Nanobody variants against YunG

The target is YunG from Hyphomicrobiales, possibly a single domain of it: MTFEDEMRVLTCLTEAWSAESSSQWSPHNPAAGQCGVTAALVQDRFGGRILKTRIGSSFHYYNEIAGRRIDFTESQFDEPPDPEDRPALRDEAAADGTPAQFAALTARFDAAWRRRKQGSS

The starting design is a 120-residue nanobody (VHH): QGQLVESGGGLVQPGGSLRLSCADAGSTYPISVMGWYRQAPGKERELVARIMLYYSTHYADFVKGRFTISRDNAKSTLYLQMNSLKPEDTAMYYCAKTVLLPNGDTETYWGQGTRVTVSA

A model of the two together, with the target as the first chain:
Amino acid sequence: MTFEDEMRVLTCLTEAWSAESSSQWSPHNPAAGQCGVTAALVQDRFGGRILKTRIGSSFHYYNEIAGRRIDFTESQFDEPPDPEDRPALRDEAAADGTPAQFAALTARFDAAWRRRKQGSS
Amino acid sequence: QGQLVESGGGLVQPGGSLRLSCADAGSTYPISVMGWYRQAPGKERELVARIMLYYSTHYADFVKGRFTISRDNAKSTLYLQMNSLKPEDTAMYYCAKTVLLPNGDTETYWGQGTRVTVSA
């Protein structure tokens, strides 16, 4: 994944994150509470693996693409999590949210992606 | 307006350390990628390191673990810690901020640069 690709993904995710994809969403922390559904969406569209690290009693999910760790929802944290890079299954990550939250994120991301692709070409 | 002001450059002996800073006074875009670039005399400008928001980093191969990029978003400041400096690290170092515009284009804002000289 190129630098320009990473920027486009992050921008489209920021437009797609909403109260419909996470009950913790806010204008000041748009990535909050949706790391699992985000990691699953990113794997579905761009491939690679899903990784996880423990945070308290739960897990934080993120991506590995072309052998590089990429955490698109890292902005939700005040301090960086310690990445344990434990493998996670796609269904495990998606189930960190609800099917409705995943569907809302996916629909909004795909719409944002189409708009920017058309505007860029 | 994206106004970037670098500081922390100077003259240092081989093996020495410097810490560059970049103040981002005009942070109007919520999403940006920041980085450090360098240009030695007669050479093309080249990427040193970049950081997406907080922790997702990429380093040029020549860095080989010697430099660390970091970002303090509360202070709107980007840093580059440079250790084990070599004469070939002598260059003008530039801070850059890239944003994605609403029309899908990217725009990159550059600082004026800070000079790093590594000489015996």

The site on YunG has a helical part, which presents F3, M7, L10, T11 and T14, and a strand and loop running from R68 through E74 to P83. At the start, the nanobody meets the helix with I31 and V33 of CDR1, R50, M52 and L53 of CDR2, and T98 and L100 of CDR3. CDR2 also reaches the strand and loop: the backbones of Y54 and Y55 hydrogen-bond to target E74, and H58 bonds to target R68.

All structures and binding outcomes here are computational estimates, and none has been measured. Numbering is sequential along each chain and follows no antibody scheme. Each design is one edit to the best nanobody so far, called the working design, and is compared with it.

1. Y to N at position 55, in CDR2, greatly reduces predicted binding. The tyrosine lies against target E74 and P80 while its backbone bonds to E74. With asparagine, the nanobody cannot be placed reliably, so there are no new contacts to interpret. A small amide probably cannot replace the broad surface that the ring offers this loop.

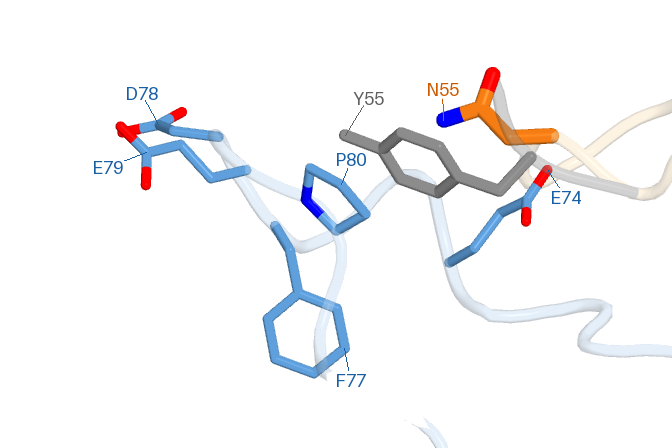
Y to N at position 55, with the variant laid onto the earlier pose, showing the old side chain in gray, the new in orange, and target residues including E74 and P80 in blue. Each close-up shows one of several predicted models, with close polar atoms joined by dashes; the text goes by what most predictions agree on, which may be fewer bonds.

2. L to Q at position 100, in CDR3, scores below the working design. Both side chains rest on target T11, so no partner is lost. The likely difference is chemical, since a polar amide is more costly to bury against the helix than the hydrocarbon tip of leucine.

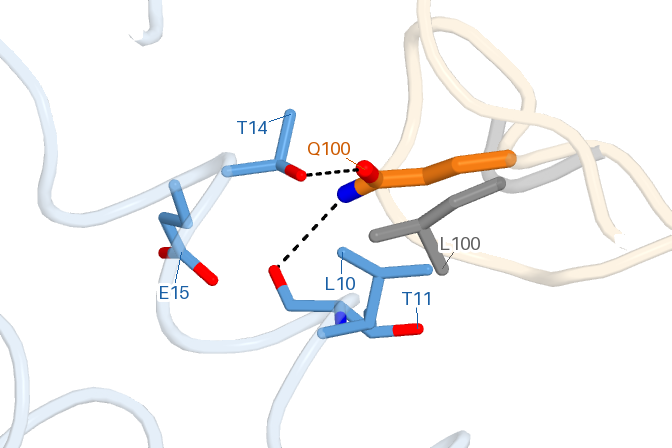
L to Q at position 100 beside target L10, T11, T14 and E15, with the old binder laid onto the new pose.

3. With T to L at position 98, in CDR3, predicted affinity falls. Threonine sits against target M7, whereas the leucine variant has no dependable modelled placement. The larger side chain may not fit here, though without a trustworthy structure that remains a guess.

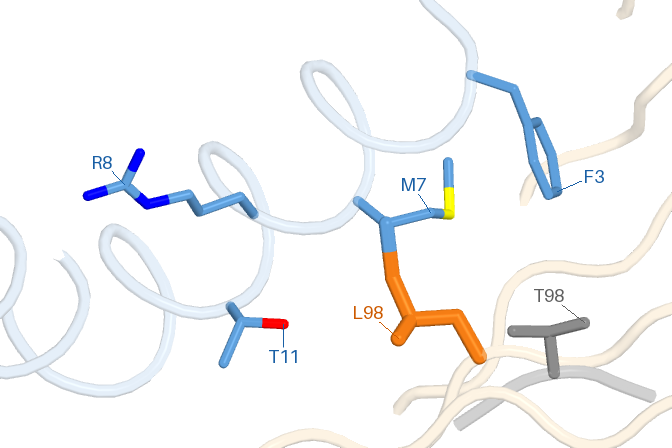
T to L at position 98, with target F3, M7, R8 and T11.

4. V to F at position 33, in CDR1, leaves predicted binding essentially unchanged. The ring keeps valine's contacts with target F3 and M7 and also reaches L10, while nanobody M52 loses touch with target E6. Gain and loss may cancel, and the starting sequence remains the working design.

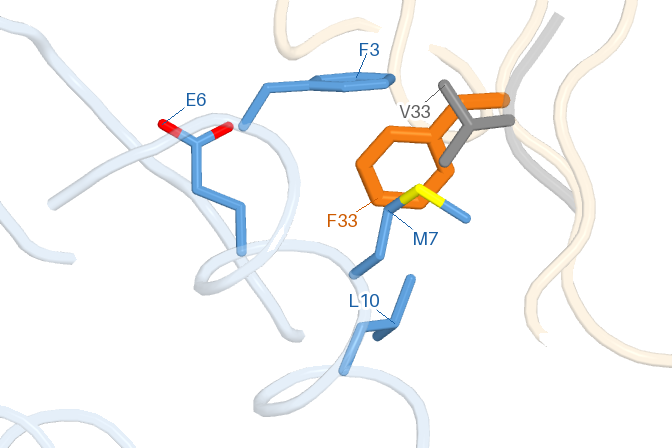
V to F at position 33, with target F3, E6, M7 and L10.

5. L to I at position 100 makes predicted binding much stronger. Where leucine meets only target T11, isoleucine fits against L10, T11 and T14. Elsewhere, nanobody Y54 gains a hydrogen bond to the backbone of target F77. The two side chains are equal in size and both hydrophobic, which points to shape: branching nearer the backbone seems to suit this helix face. This becomes the working design.

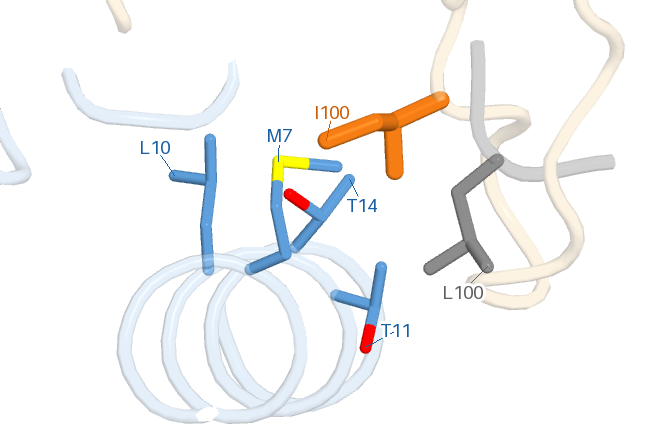
L to I at position 100 beside target M7, L10, T11 and T14, with the old binder laid onto the new pose.

6. Y to P at position 54, in CDR2, scores about level with the working design. Tyrosine touches target E74, F77 and P80 and makes hydrogen bonds to E74, F77 and D78; proline keeps only the packing against E74. Nanobody M52 and L53 also lose loop contacts, but L53 picks up target I70, and nanobody R50 forms a salt bridge with target E4. Those gains may compensate. Tyrosine stays.

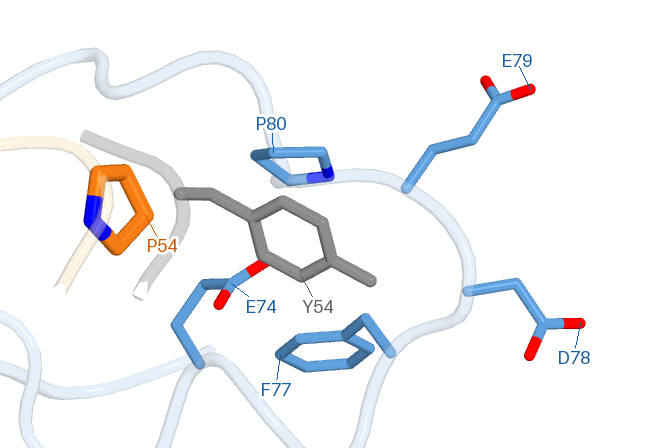
Y to P at position 54, with target E74 and F77 through P80.

7. After R to L at position 50, in CDR2, predicted affinity holds steady. Either residue leans on target F3, suggesting that a nonpolar surface serves here without arginine's charge. Nanobody D105 gains a salt bridge to target R116, and nanobody M52 parts from target F72. The edit is not kept.

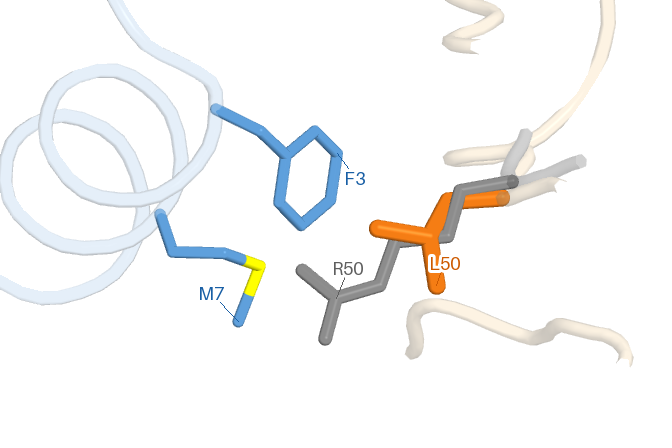
R to L at position 50, with target F3 and M7.

8. L to F at position 53, in CDR2, has a neutral predicted effect. In the working design, leucine contacts target E74 and S75, with a backbone hydrogen bond to E74. Phenylalanine touches the same pair without that bond. Nanobody I31 also loses target W17, and nanobody Y55 loses target R69 and D71. Extra hydrophobic bulk appears to buy nothing, and the edit is set aside.

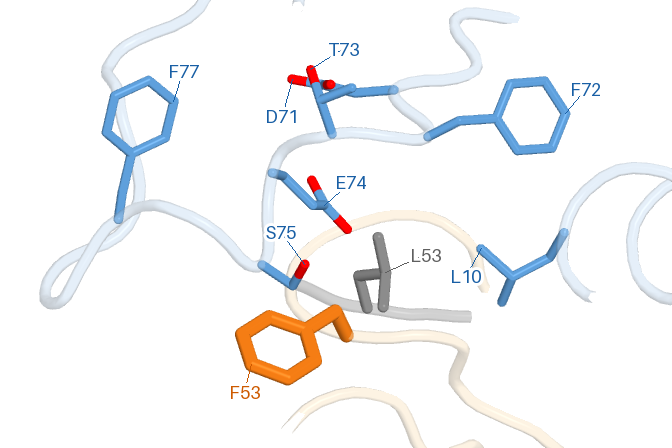
L to F at position 53, with target L10, D71 through S75, and F77.

9. L to T at position 101, in CDR3, weakens predicted binding. Both residues only graze target T14, so the contacts do not explain the result. An effect on the shape of CDR3, right beside nanobody I100, is one possibility.

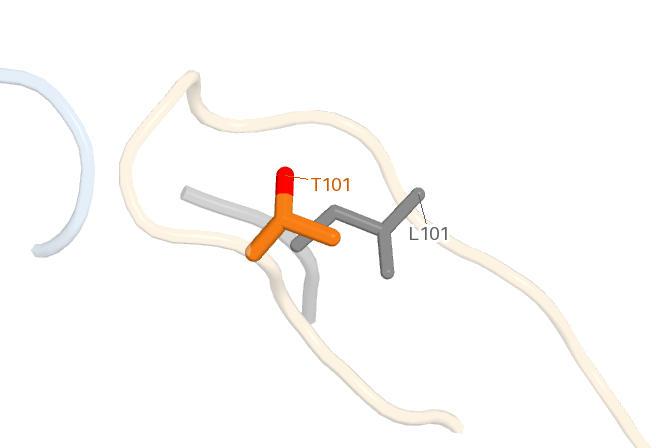
L to T at position 101, with no target residue near enough to be drawn.

10. For I to S at position 100, the predicted effect is strongly negative. Isoleucine's packing against target L10, T11 and T14 gives way to glancing contacts with M7, T11 and R116. The nanobody shifts, gaining some CDR2 contacts while CDR1 loses its hold on target W17, H28 and P30. Serine is probably too small and polar to seat CDR3 on the helix, so isoleucine stays.

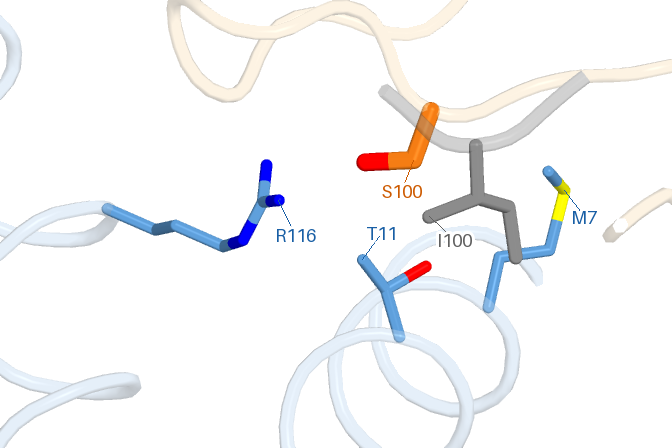
I to S at position 100 beside target M7, T11 and R116, with the old binder laid onto the new pose.

11. Y to M at position 54 makes no real difference to predicted binding. Methionine still lies against target E74 and P80 but makes none of tyrosine's hydrogen bonds, and its nanobody neighbours L53 and Y55 shed some loop contacts. As with proline, a salt bridge appears between nanobody R50 and target E4. Tyrosine is retained, although its many contacts seem replaceable.

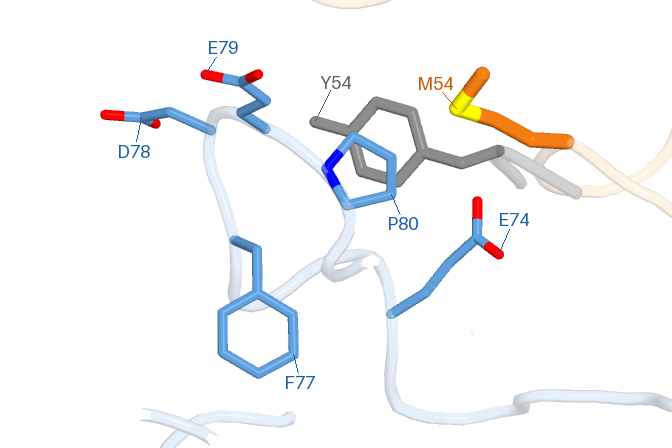
Y to M at position 54, with target E74 and F77 through P80.

12. With G to W at position 104, in CDR3, predicted affinity rises. Glycine offers only a backbone hydrogen bond to target R116. Tryptophan preserves that bond and lays its indole against target T14 and E15, plausibly covering helix surface that glycine leaves open. Elsewhere, nanobody S56 gains a backbone bond to target E74 and nanobody T98 meets target M7, while nanobody L53 and T57 give up contacts. The edit joins I100 in the working design.

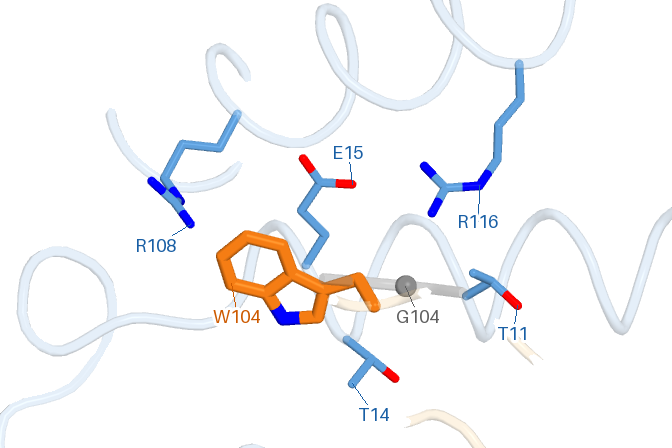
G to W at position 104, with target T11, T14, E15, R108 and R116.

13. L to K at position 53 scores above the working design. Lysine keeps the backbone bond to target E74 and the contact with S75, and adds hydrogen bonds to the backbones of target S75 and F77. Nanobody Y54 also gains a bond to the backbone of target E79. A loop with exposed backbone groups may prefer a polar neighbour to leucine or phenylalanine. Lysine is carried forward.

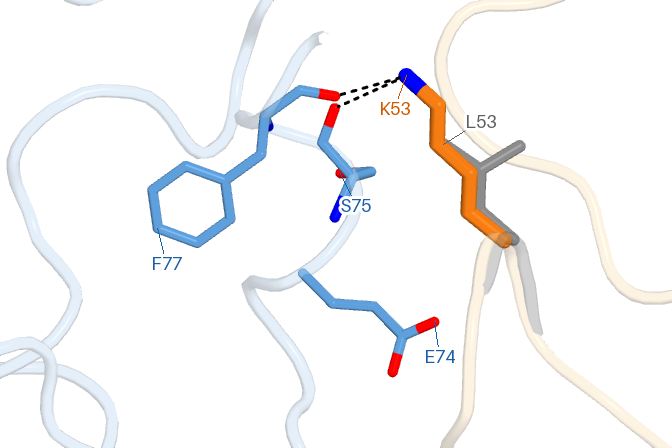
L to K at position 53, with target E74, S75 and F77.

14. T to F at position 106, in CDR3, reduces predicted binding. Threonine rests against target T11, but phenylalanine, for all its size, hardly reaches that residue. The ring presumably cannot take up the same close position, so it gives up useful packing without finding another partner.

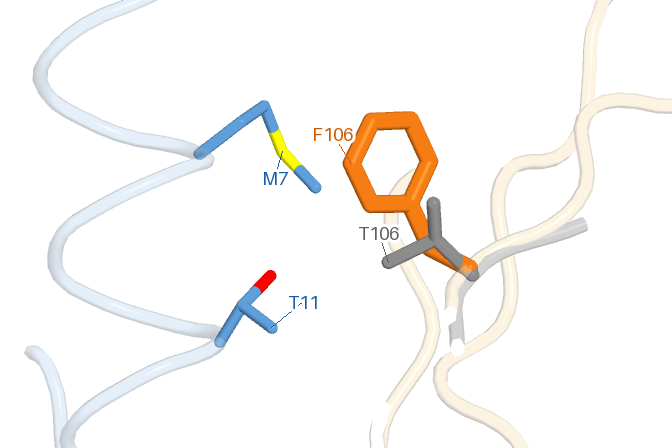
T to F at position 106, with target M7 and T11.

15. With S to R at position 56, in CDR2, predicted affinity falls sharply. Serine tucks against target I70, bonds to the backbone of D71, and engages E74 through both its hydroxyl and its backbone. Arginine keeps the I70 contact but loses those bonds. It forms a salt bridge with target E6, yet also brings its positive charge close to target R68, and nanobody M52 and Y55 lose loop interactions. The broken network and the repulsion probably outweigh what is gained here and at nanobody I31 and K53.

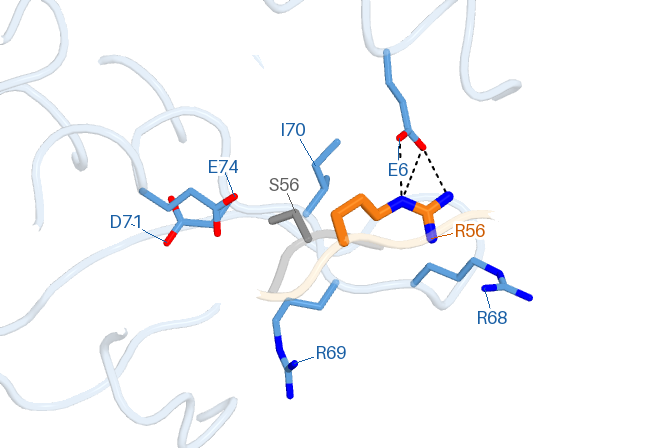
S to R at position 56, with target E6, R68 through D71, and E74.

16. S to Y at position 56 scores far below the working design. Tyrosine keeps the backbone bond to target E74, touches target E6, I70 and F72, and hydrogen-bonds to E6. Serine's side-chain bonds to target D71 and E74 are gone, however, and as nearby contacts rearrange, nanobody H58 loses its own bond to E6. Since an uncharged residue also does poorly, the likely common problem is bulk in place of a small, well-positioned hydroxyl.

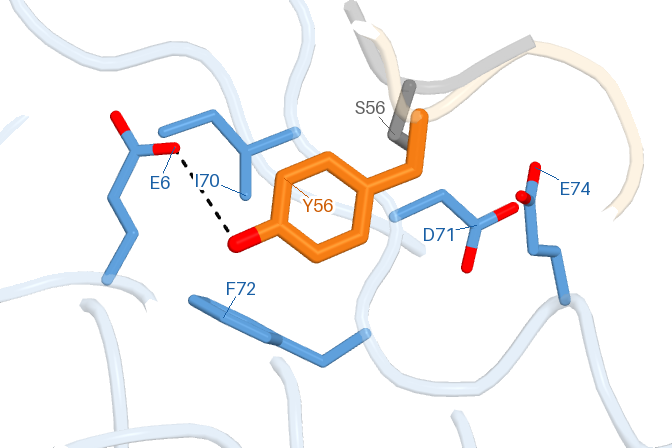
S to Y at position 56, with target E6, I70, D71, F72 and E74.

17. K to N at position 53 leaves predicted binding about the same. Asparagine retains the backbone bond to target E74 and the contact with S75, but lacks lysine's bonds to S75 and F77. Nanobody Y54 loses target E79, and nanobody I31 trades target P30 for T14 and W17. Lysine's extra bonds therefore look dispensable, and polarity may be what sets both residues apart from leucine and phenylalanine. Lysine stays.

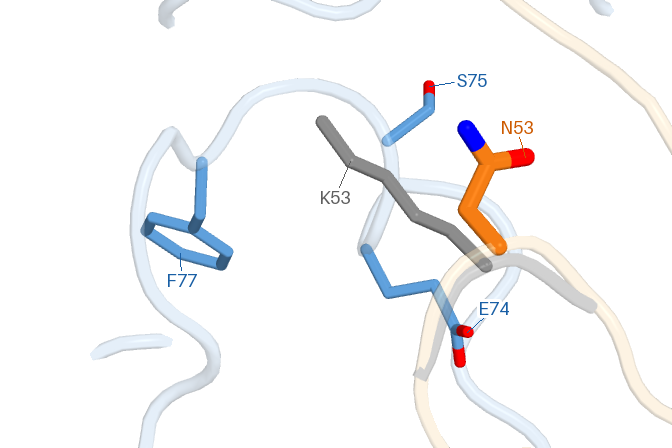
K to N at position 53, with target E74, S75 and F77.

18. Y to F at position 59, in CDR2, has no appreciable predicted effect. Either ring merely brushes target F3, so the hydroxyl appears to contribute little at this edge of the interface. The working design is left as it is.

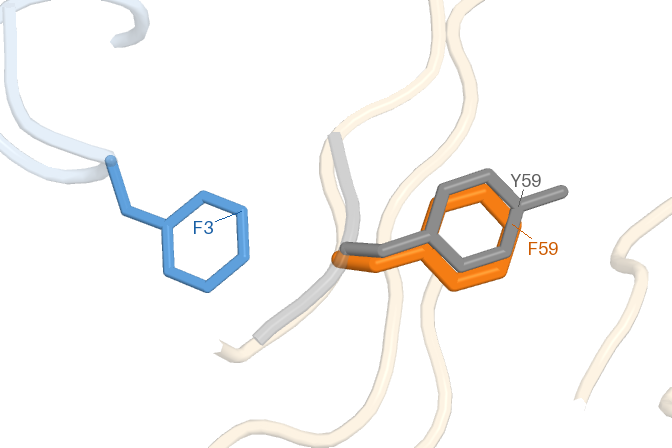
Y to F at position 59, with target F3.

The best design overall is design 13, which scores far above the start. It combines L to I at position 100, G to W at position 104 and L to K at position 53, and its interface is modelled with confidence.

Its sequence is: QGQLVESGGGLVQPGGSLRLSCADAGSTYPISVMGWYRQAPGKERELVARIMKYYSTHYADFVKGRFTISRDNAKSTLYLQMNSLKPEDTAMYYCAKTVILPNWDTETYWGQGTRVTVSA

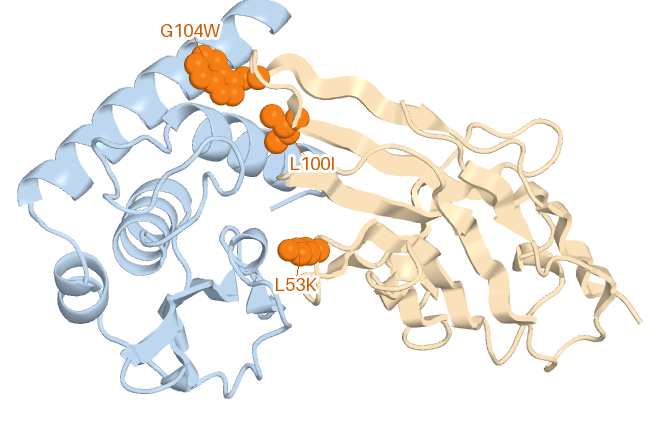
The whole final complex, with YunG in pale blue, the nanobody in pale orange, and the side chains that differ from the start (K53, I100 and W104) as orange spheres.

On the YunG helix, the predictions favor well-shaped hydrophobic packing from CDR3. Isoleucine is the best residue tried at nanobody position 100, where it ends up against target M7, L10, T11 and T14, and tryptophan at 104 extends that cover to target E15. The predictions also favor keeping threonine at 98 and 106 and leucine at 101. They argue against polar residues at 100 and against larger hydrophobic ones at 98 or 106.

At the target loop around E74, the predictions favor a CDR2 that pairs aromatic packing with close hydrogen bonds: tyrosine at 55, the small hydroxyl of serine at 56, and a polar residue such as lysine or asparagine at 53. Shrinking 55 to asparagine or enlarging 56 carries a heavy predicted cost, even when the larger residue makes new contacts. Nanobody positions 33, 50, 54 and 59 tolerate the replacements tried, and 54 shows that a residue can make many modelled contacts without being essential to predicted binding.